# Fitting a nanobody to holo-[acyl-carrier-protein] synthase

A tryptophan sits on a mostly helical patch of bacterial holo-[acyl-carrier-protein] synthase, with several glutamates nearby. This patch is the target for our binder, a nanobody. Every structure and binding effect described here comes from computation rather than experiment.

Target: MIIGVGTDLVEIARIAQSIERLGERFIDRILTAAEKERWSEISNLEKANSFVAKRFAAKEAAVKALGTGIGLGVSFQHFNVSNLPSGQPVLTVDESIIARYDFPVSWHLSLTDEKAYAQAFVILESK

Starting nanobody: QVQLVESGGGSVQAGGSLRLSCAASGYTFSIKSMGWFRQAPGKEREGVAALITKSGRTYYADSVKGRFTVSLDNAKNTVYLQMNSLKPEDTALYYCAATERYYGPSLSPDDIDYWGQGTQVTVSA

In silico complex, binder last:
């Protein structure tokens, strides 16, 4: 049963400007330690900016699917985006967030980007 | 402790070029980002260029994009600033900077752990 659905569309240039202006403070707010490690290894600036934009969009979409918004015990740090060997994105959510449900849940994530934008789509369902 | 020693400053006519060098020594294993700041008389210290030491990815202030290039020679623990098409407004004391902050370039002086002594760059009209 679908519990929630969320989507978000992010302009990559605005993410790039935030990184240039705020530096590591912005990165530390959005990315987990694991994601930041991956980000630091990307040599191409445009790809590094898209990487951050995709994670921002994914986490905004996840929070929309959750229905709570950021705050009151929910932060960007509760969500982690990784990839399978195939390249498929995987959303991992902290136990403190999913503990609100008395039943197991599944998170589904799709990510895409185009020159100027990154988009995420998240489904939260009961198993 | 990390020590940063700048060199390569000097005087040049507008339109000219200079290359600054910064040799890092000491406990450099913890450095995640290096870069250059500058301070003109009566102005605040501002970020010029930075790079992430692991990937070599670079960041530039808008005022120097396309004219300045920051690079790193890992074998020598030396960061460079190639300054081309210099303008009188580039006149300043240039500081090498390094930070132990994890994986983040920073153009904010508040994030810097180590500073060099500075090298003067003067650009004549």

Numbering runs sequentially along each chain, not by an antibody scheme. Each step edits the nanobody and compares the result with the current lead, the best design so far.

## The loops around the target's Trp39

Q: Is glutamate in place of Ser55 a gain-of-affinity substitution?

A: No, predicted affinity falls sharply. In CDR2, Ser55 hydrogen-bonds to the backbone of the target's Ser40 and rests against Glu41. The variant has no reliable pose, perhaps because a longer, negative side chain fits poorly beside that glutamate.

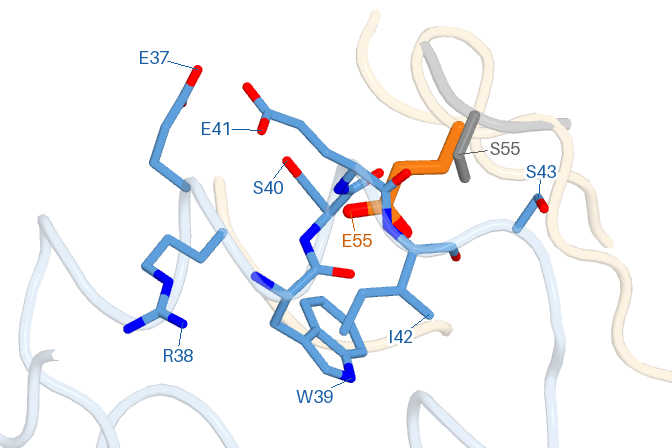
Glutamate in place of Ser55, overlaid on the earlier pose near Ser40 and Glu41, with the old side chain gray, the new one orange and target residues blue. In every panel, a dashed line is a polar contact in that particular model; a bond that most other predictions lack is treated as absent in the text.

Q: Does tryptophan in place of Arg57 improve, impair or maintain binding?

A: It likely impairs it severely. Arg57, also in CDR2, hydrogen-bonds to the target's backbone at Trp39 and Ile42 while lying against Trp39, Ser43, Leu45 and Ala48. No convincing complex emerges with tryptophan, whose rigid ring probably cannot reproduce those bonds.

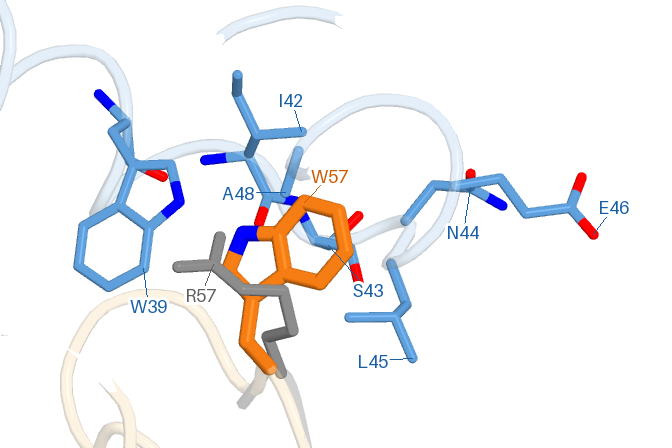
Tryptophan in place of Arg57, overlaid on the earlier pose near Trp39, Ile42 and Leu45.

Q: With leucine in place of Tyr102, is the nanobody likely to gain or lose affinity?

A: Likely neither, and the starting design remains the lead. This CDR3 tyrosine hydrogen-bonds to the target's Glu37 and, through its own backbone, to Glu24. Leucine simply packs against Glu24, suggesting that those bonds are dispensable here.

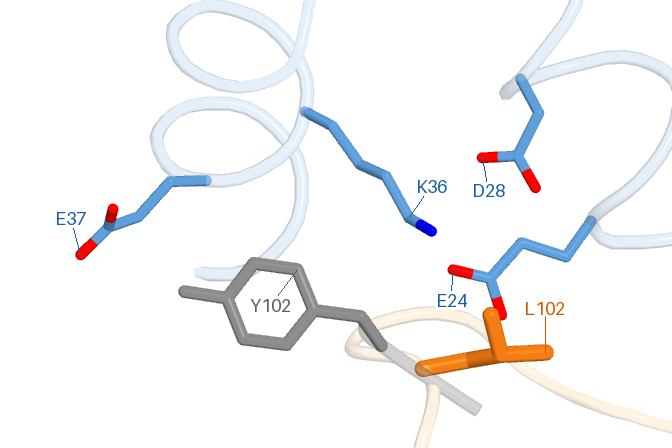
Leucine in place of Tyr102, with the target's Glu24 and Glu37.

Q: Does phenylalanine in place of Ile52 raise affinity?

A: Yes, predicted affinity improves, making this the current lead. In CDR2, isoleucine touches the target's Trp39, whereas phenylalanine reaches Ser40 too. The nanobody's Tyr102 also gains packing on Trp39 and a hydrogen bond to Ser40. The flat ring may help both loops settle around the tryptophan.

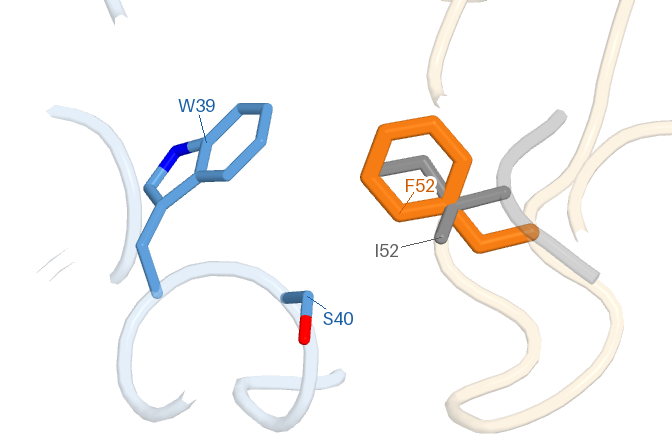
Phenylalanine in place of Ile52, with the target's Trp39 and Ser40.

Q: Will threonine in place of Pro105 strengthen, weaken or preserve binding?

A: It likely weakens it greatly. Pro105, in CDR3, nestles against the target's Ile19, Gly23 and Trp39, and threonine leaves the pose uncertain. Proline plausibly supplies both a nonpolar surface and stiffness for the loop.

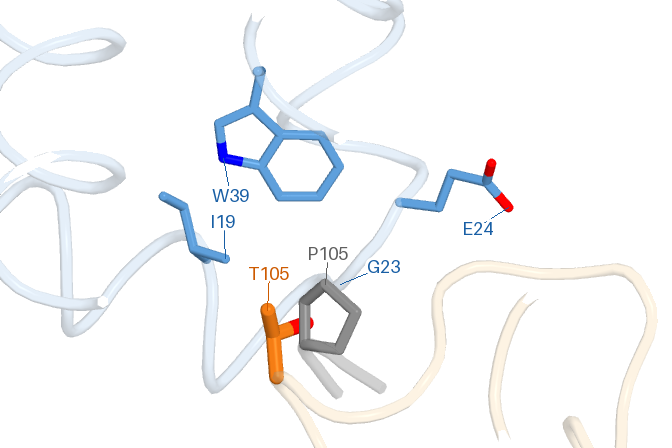
Threonine in place of Pro105, with the target's Ile19, Gly23 and Trp39.

Q: Should we expect proline in place of Ser55 to gain or lose affinity?

A: Expect a large loss. The model finds no dependable pose. Proline has no donor to replace serine's hydrogen bond to the target's Ser40, and it may distort the turn.

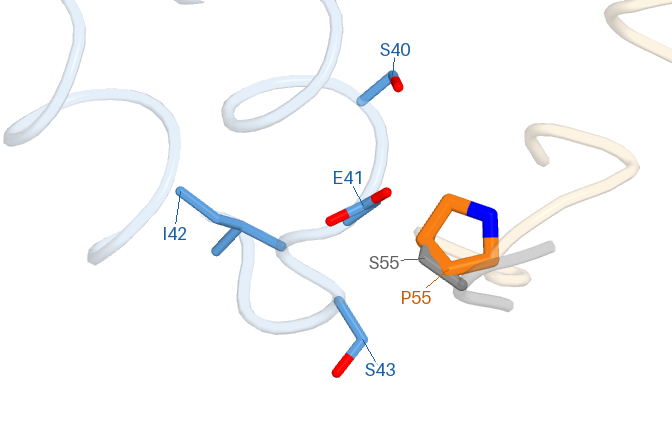
Proline in place of Ser55, with the target's Ser40 and Glu41.

Q: Is lysine in place of Tyr102 an affinity-enhancing edit?

A: No, computed affinity drops steeply. Tyr102 now lies against the target's Lys36, Trp39 and Ser40, hydrogen-bonding to the last. Lysine gives no trustworthy complex. Since leucine is tolerated in the starting design, positive charge near Lys36 may matter more than the missing ring.

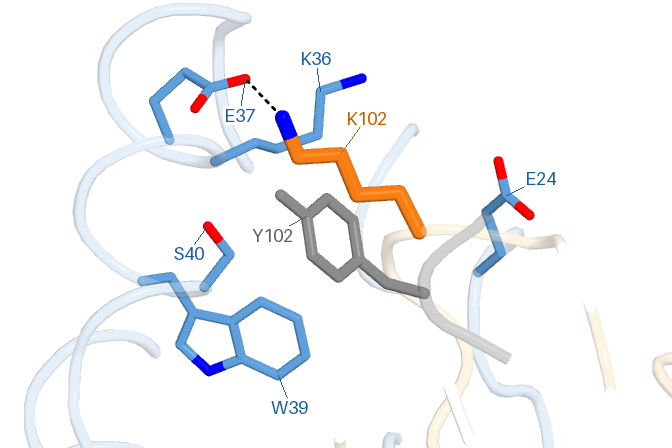
Lysine in place of Tyr102, with the target's Lys36, Trp39 and Ser40.

Q: Does tryptophan in place of Phe52 help, harm or maintain binding?

A: It likely harms it badly. Phenylalanine fits against the target's Trp39 and Ser40, but with tryptophan the nanobody cannot be placed reliably. The space seems to hold one ring and not two.

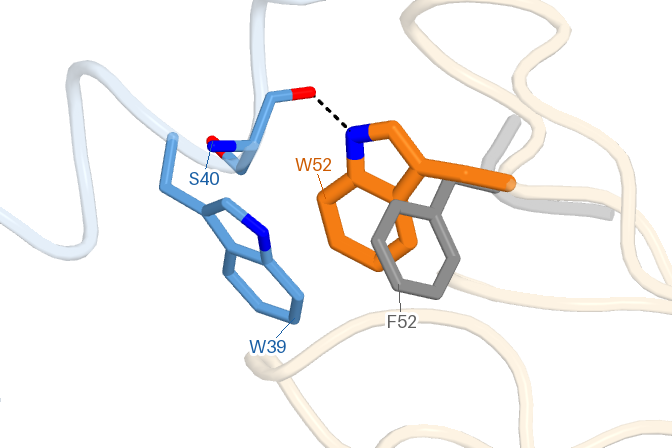
Tryptophan in place of Phe52, with the target's Trp39 and Ser40.

Q: Is the variant with methionine in place of Tyr103 likely to gain or lose affinity?

A: It is likely to gain, and becomes the current lead. Neither side chain at this CDR3 position keeps a lasting hold on the target, so contacts do not explain the result.

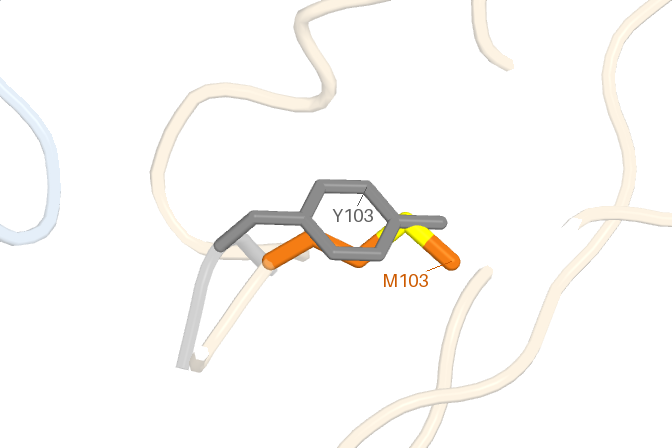
Methionine in place of Tyr103, with no target residue close enough to draw.

## CDR2 and the target's Ser40 to Leu45 stretch

Q: Is lysine in place of Arg57 a gain-of-affinity substitution?

A: No, the predicted loss is large. Lysine keeps the charge, yet no secure pose is found. With tryptophan also faring poorly, the likely requirement is arginine's branched tip, which can donate hydrogen bonds to the target's backbone at both Trp39 and Ile42.

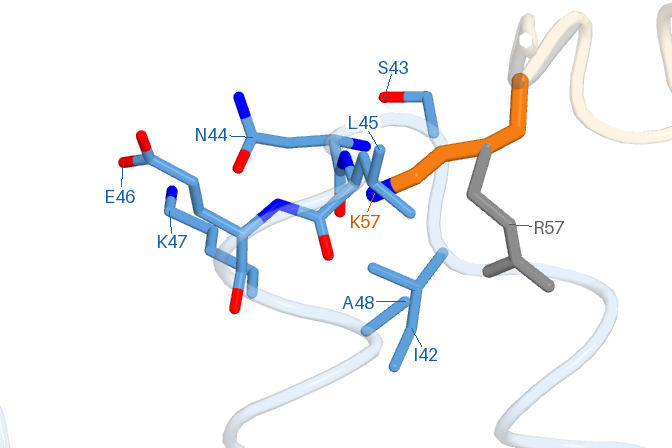
Lysine in place of Arg57, overlaid on the earlier pose near Ile42, Ser43 and Leu45.

Q: Does threonine in place of Ser55 improve, impair or maintain binding?

A: It likely impairs it greatly. Threonine retains a hydroxyl that could bond to the target's Ser40, but the complex becomes uncertain. Its extra methyl group may crowd the spot beside Glu41.

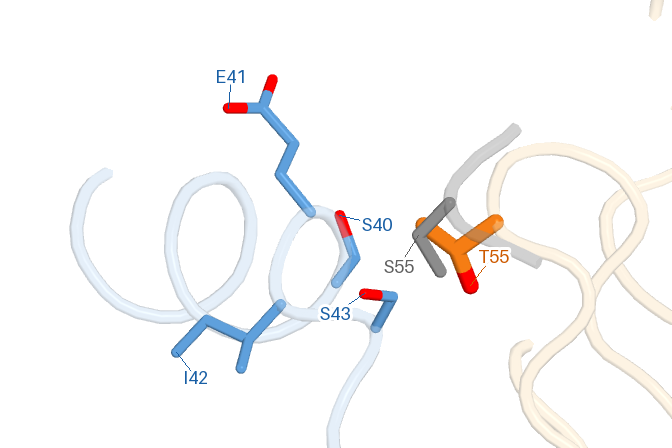
Threonine in place of Ser55, with the target's Ser40 and Glu41.

Q: Would glutamine in place of Ser55 bring a gain or a loss of affinity?

A: Likely a heavy loss, with no credible pose to replace serine's contacts with the target's Ser40 and Glu41. Glutamine is neutral, so charge alone probably does not explain the glutamate result. Size looks the more plausible shared cause.

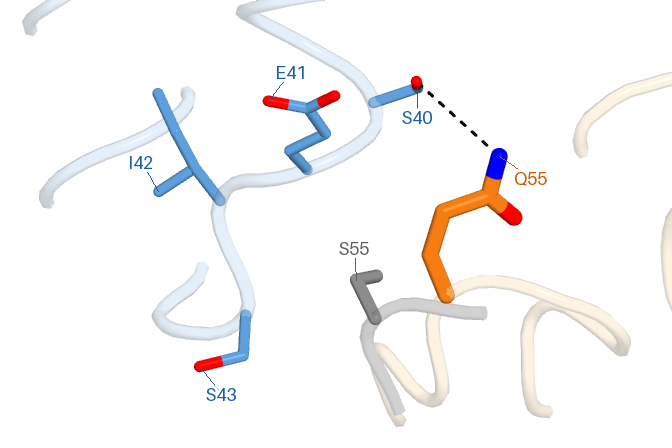
Glutamine in place of Ser55, with the target's Ser40, Glu41 and Ile42.

## Around the target's Ile19 to Glu24

Q: Does tryptophan in place of Tyr59 raise affinity?

A: No, modelled affinity falls a long way. Both rings at this CDR2 position touch the target's Leu45, but CDR3 contacts change. Tyr102 loses the target's Glu24, and Pro105 trades Trp39 for Glu20. The bulkier ring may nudge the nanobody out of its seat.

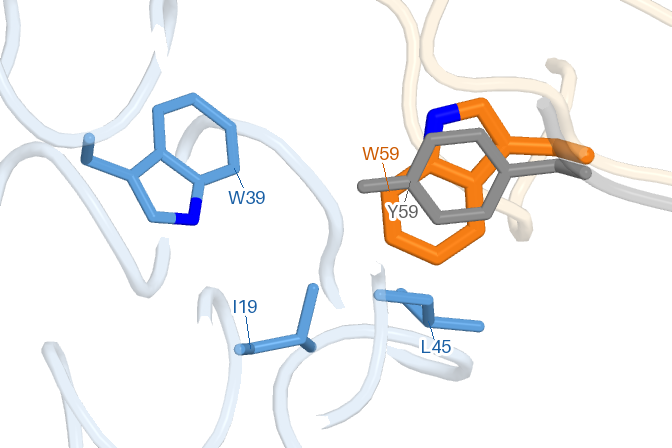
Tryptophan in place of Tyr59, with the target's Ile19, Trp39 and Leu45.

Q: Will phenylalanine in place of Gly104 strengthen, weaken or preserve binding?

A: It likely strengthens it, and we carry the edit forward. Glycine makes no consistent contact, while the ring meets the target's Ile19, Gly23, Glu24 and Trp39, taking over Ile19 and Trp39 from the nanobody's Pro105. The target's Glu20 also gains packing from Tyr59, a salt bridge from framework Lys65 and a hydrogen bond to its backbone from Ser106. Covering a largely nonpolar patch probably accounts for much of the benefit.

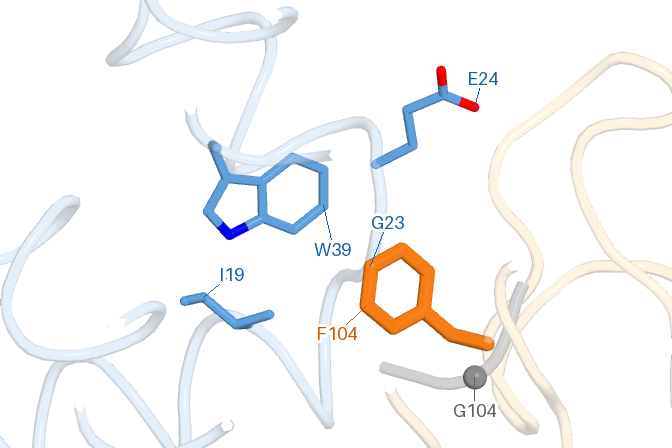
Phenylalanine in place of Gly104, with the target's Ile19, Gly23, Glu24 and Trp39.

Q: With aspartate in place of Tyr59, is affinity likely to rise or fall?

A: It is likely to fall sharply, and the pose is unresolved. Tyr59 now spans the target's Glu20 and Leu45. Aspartate may repel the former and cover little of the latter. Together with the tryptophan result, this suggests that a mid-sized ring fits best.

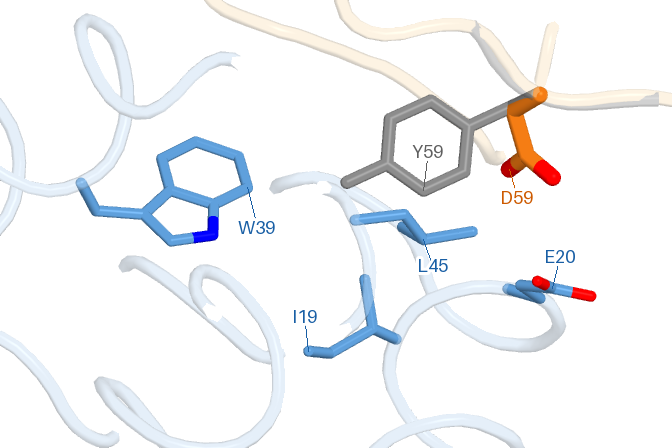
Aspartate in place of Tyr59, overlaid on the earlier pose near Glu20 and Leu45.

## The loop edges near the target's Ser40 and Arg21

Q: Is asparagine in place of Ser55 a gain-of-affinity substitution?

A: No, predicted affinity declines, though less than with the other replacements here. Asparagine keeps the bond to the target's Ser40 backbone, adds one to Ile42's, and packs on Ser43 instead of Glu41. The nanobody's Ser106 gains a bond to the target's Arg21 backbone, while Tyr59 loses Glu20. The added bonds apparently do not pay for accommodating a larger side chain.

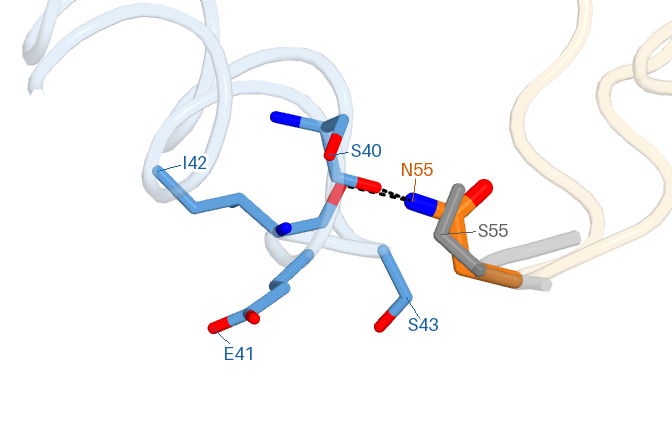
Asparagine in place of Ser55, with the target's Ser40, Ile42 and Ser43.

Q: Does serine in place of Leu107 improve, impair or maintain binding?

A: It likely improves it, and the edit is kept. Neither residue engages the target steadily, but neighboring Ser106 now packs against the target's Arg21. Any benefit is presumably indirect, through the shape of CDR3.

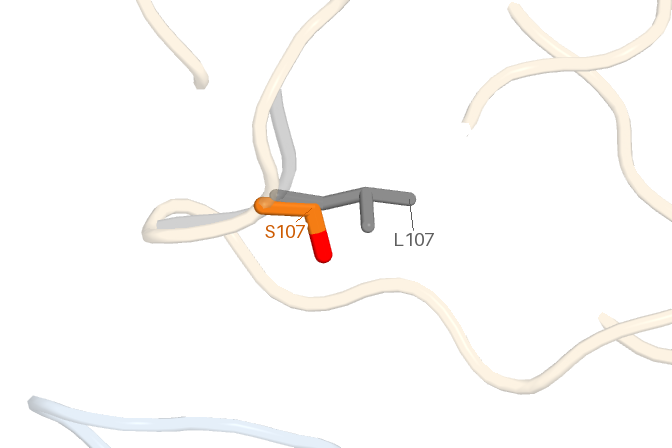
Serine in place of Leu107, with no target residue close enough to draw.

## What the site wants

The best design carries Phe52, Met103, Phe104 and Ser107. It is predicted to bind far better than the start, with a confidently modelled interface.

Final nanobody: QVQLVESGGGSVQAGGSLRLSCAASGYTFSIKSMGWFRQAPGKEREGVAALFTKSGRTYYADSVKGRFTVSLDNAKNTVYLQMNSLKPEDTALYYCAATERYMFPSSSPDDIDYWGQGTQVTVSA

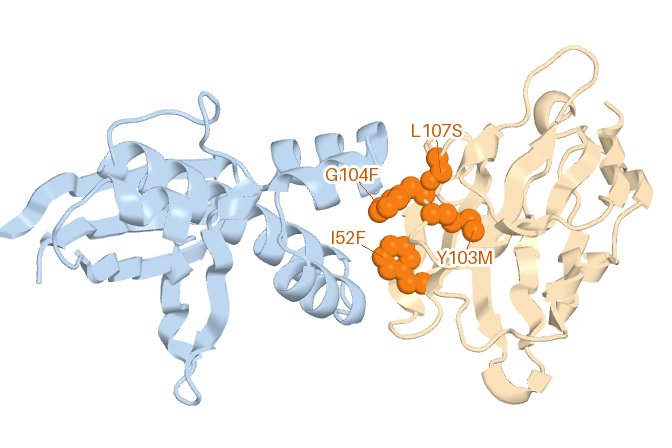
The final complex, with the target pale blue, the nanobody pale orange and side chains that differ from the start as orange spheres.

The predictions favor surrounding the target's Trp39 with rings of the right size: Phe52, Phe104 and Tyr102, although leucine serves at 102 in the starting design. They favor small Ser55 and branched Arg57 for bonding to the target's backbone, Tyr59 across Glu20 and Leu45, and proline over threonine at 105. Methionine at 103 and serine at 107 are preferred without steady contacts of their own.

In the final model, the nanobody's Lys65 pairs with the target's Glu20, and Arg101 with Glu24 and Asp28, though no step edits either position.

The predictions discourage tryptophan at 52, 57 or 59, anything larger than serine at 55, and even the conservative lysine at 57. They also argue against placing like charges together, as with aspartate at 59 near the target's Glu20 or lysine at 102 near its Lys36.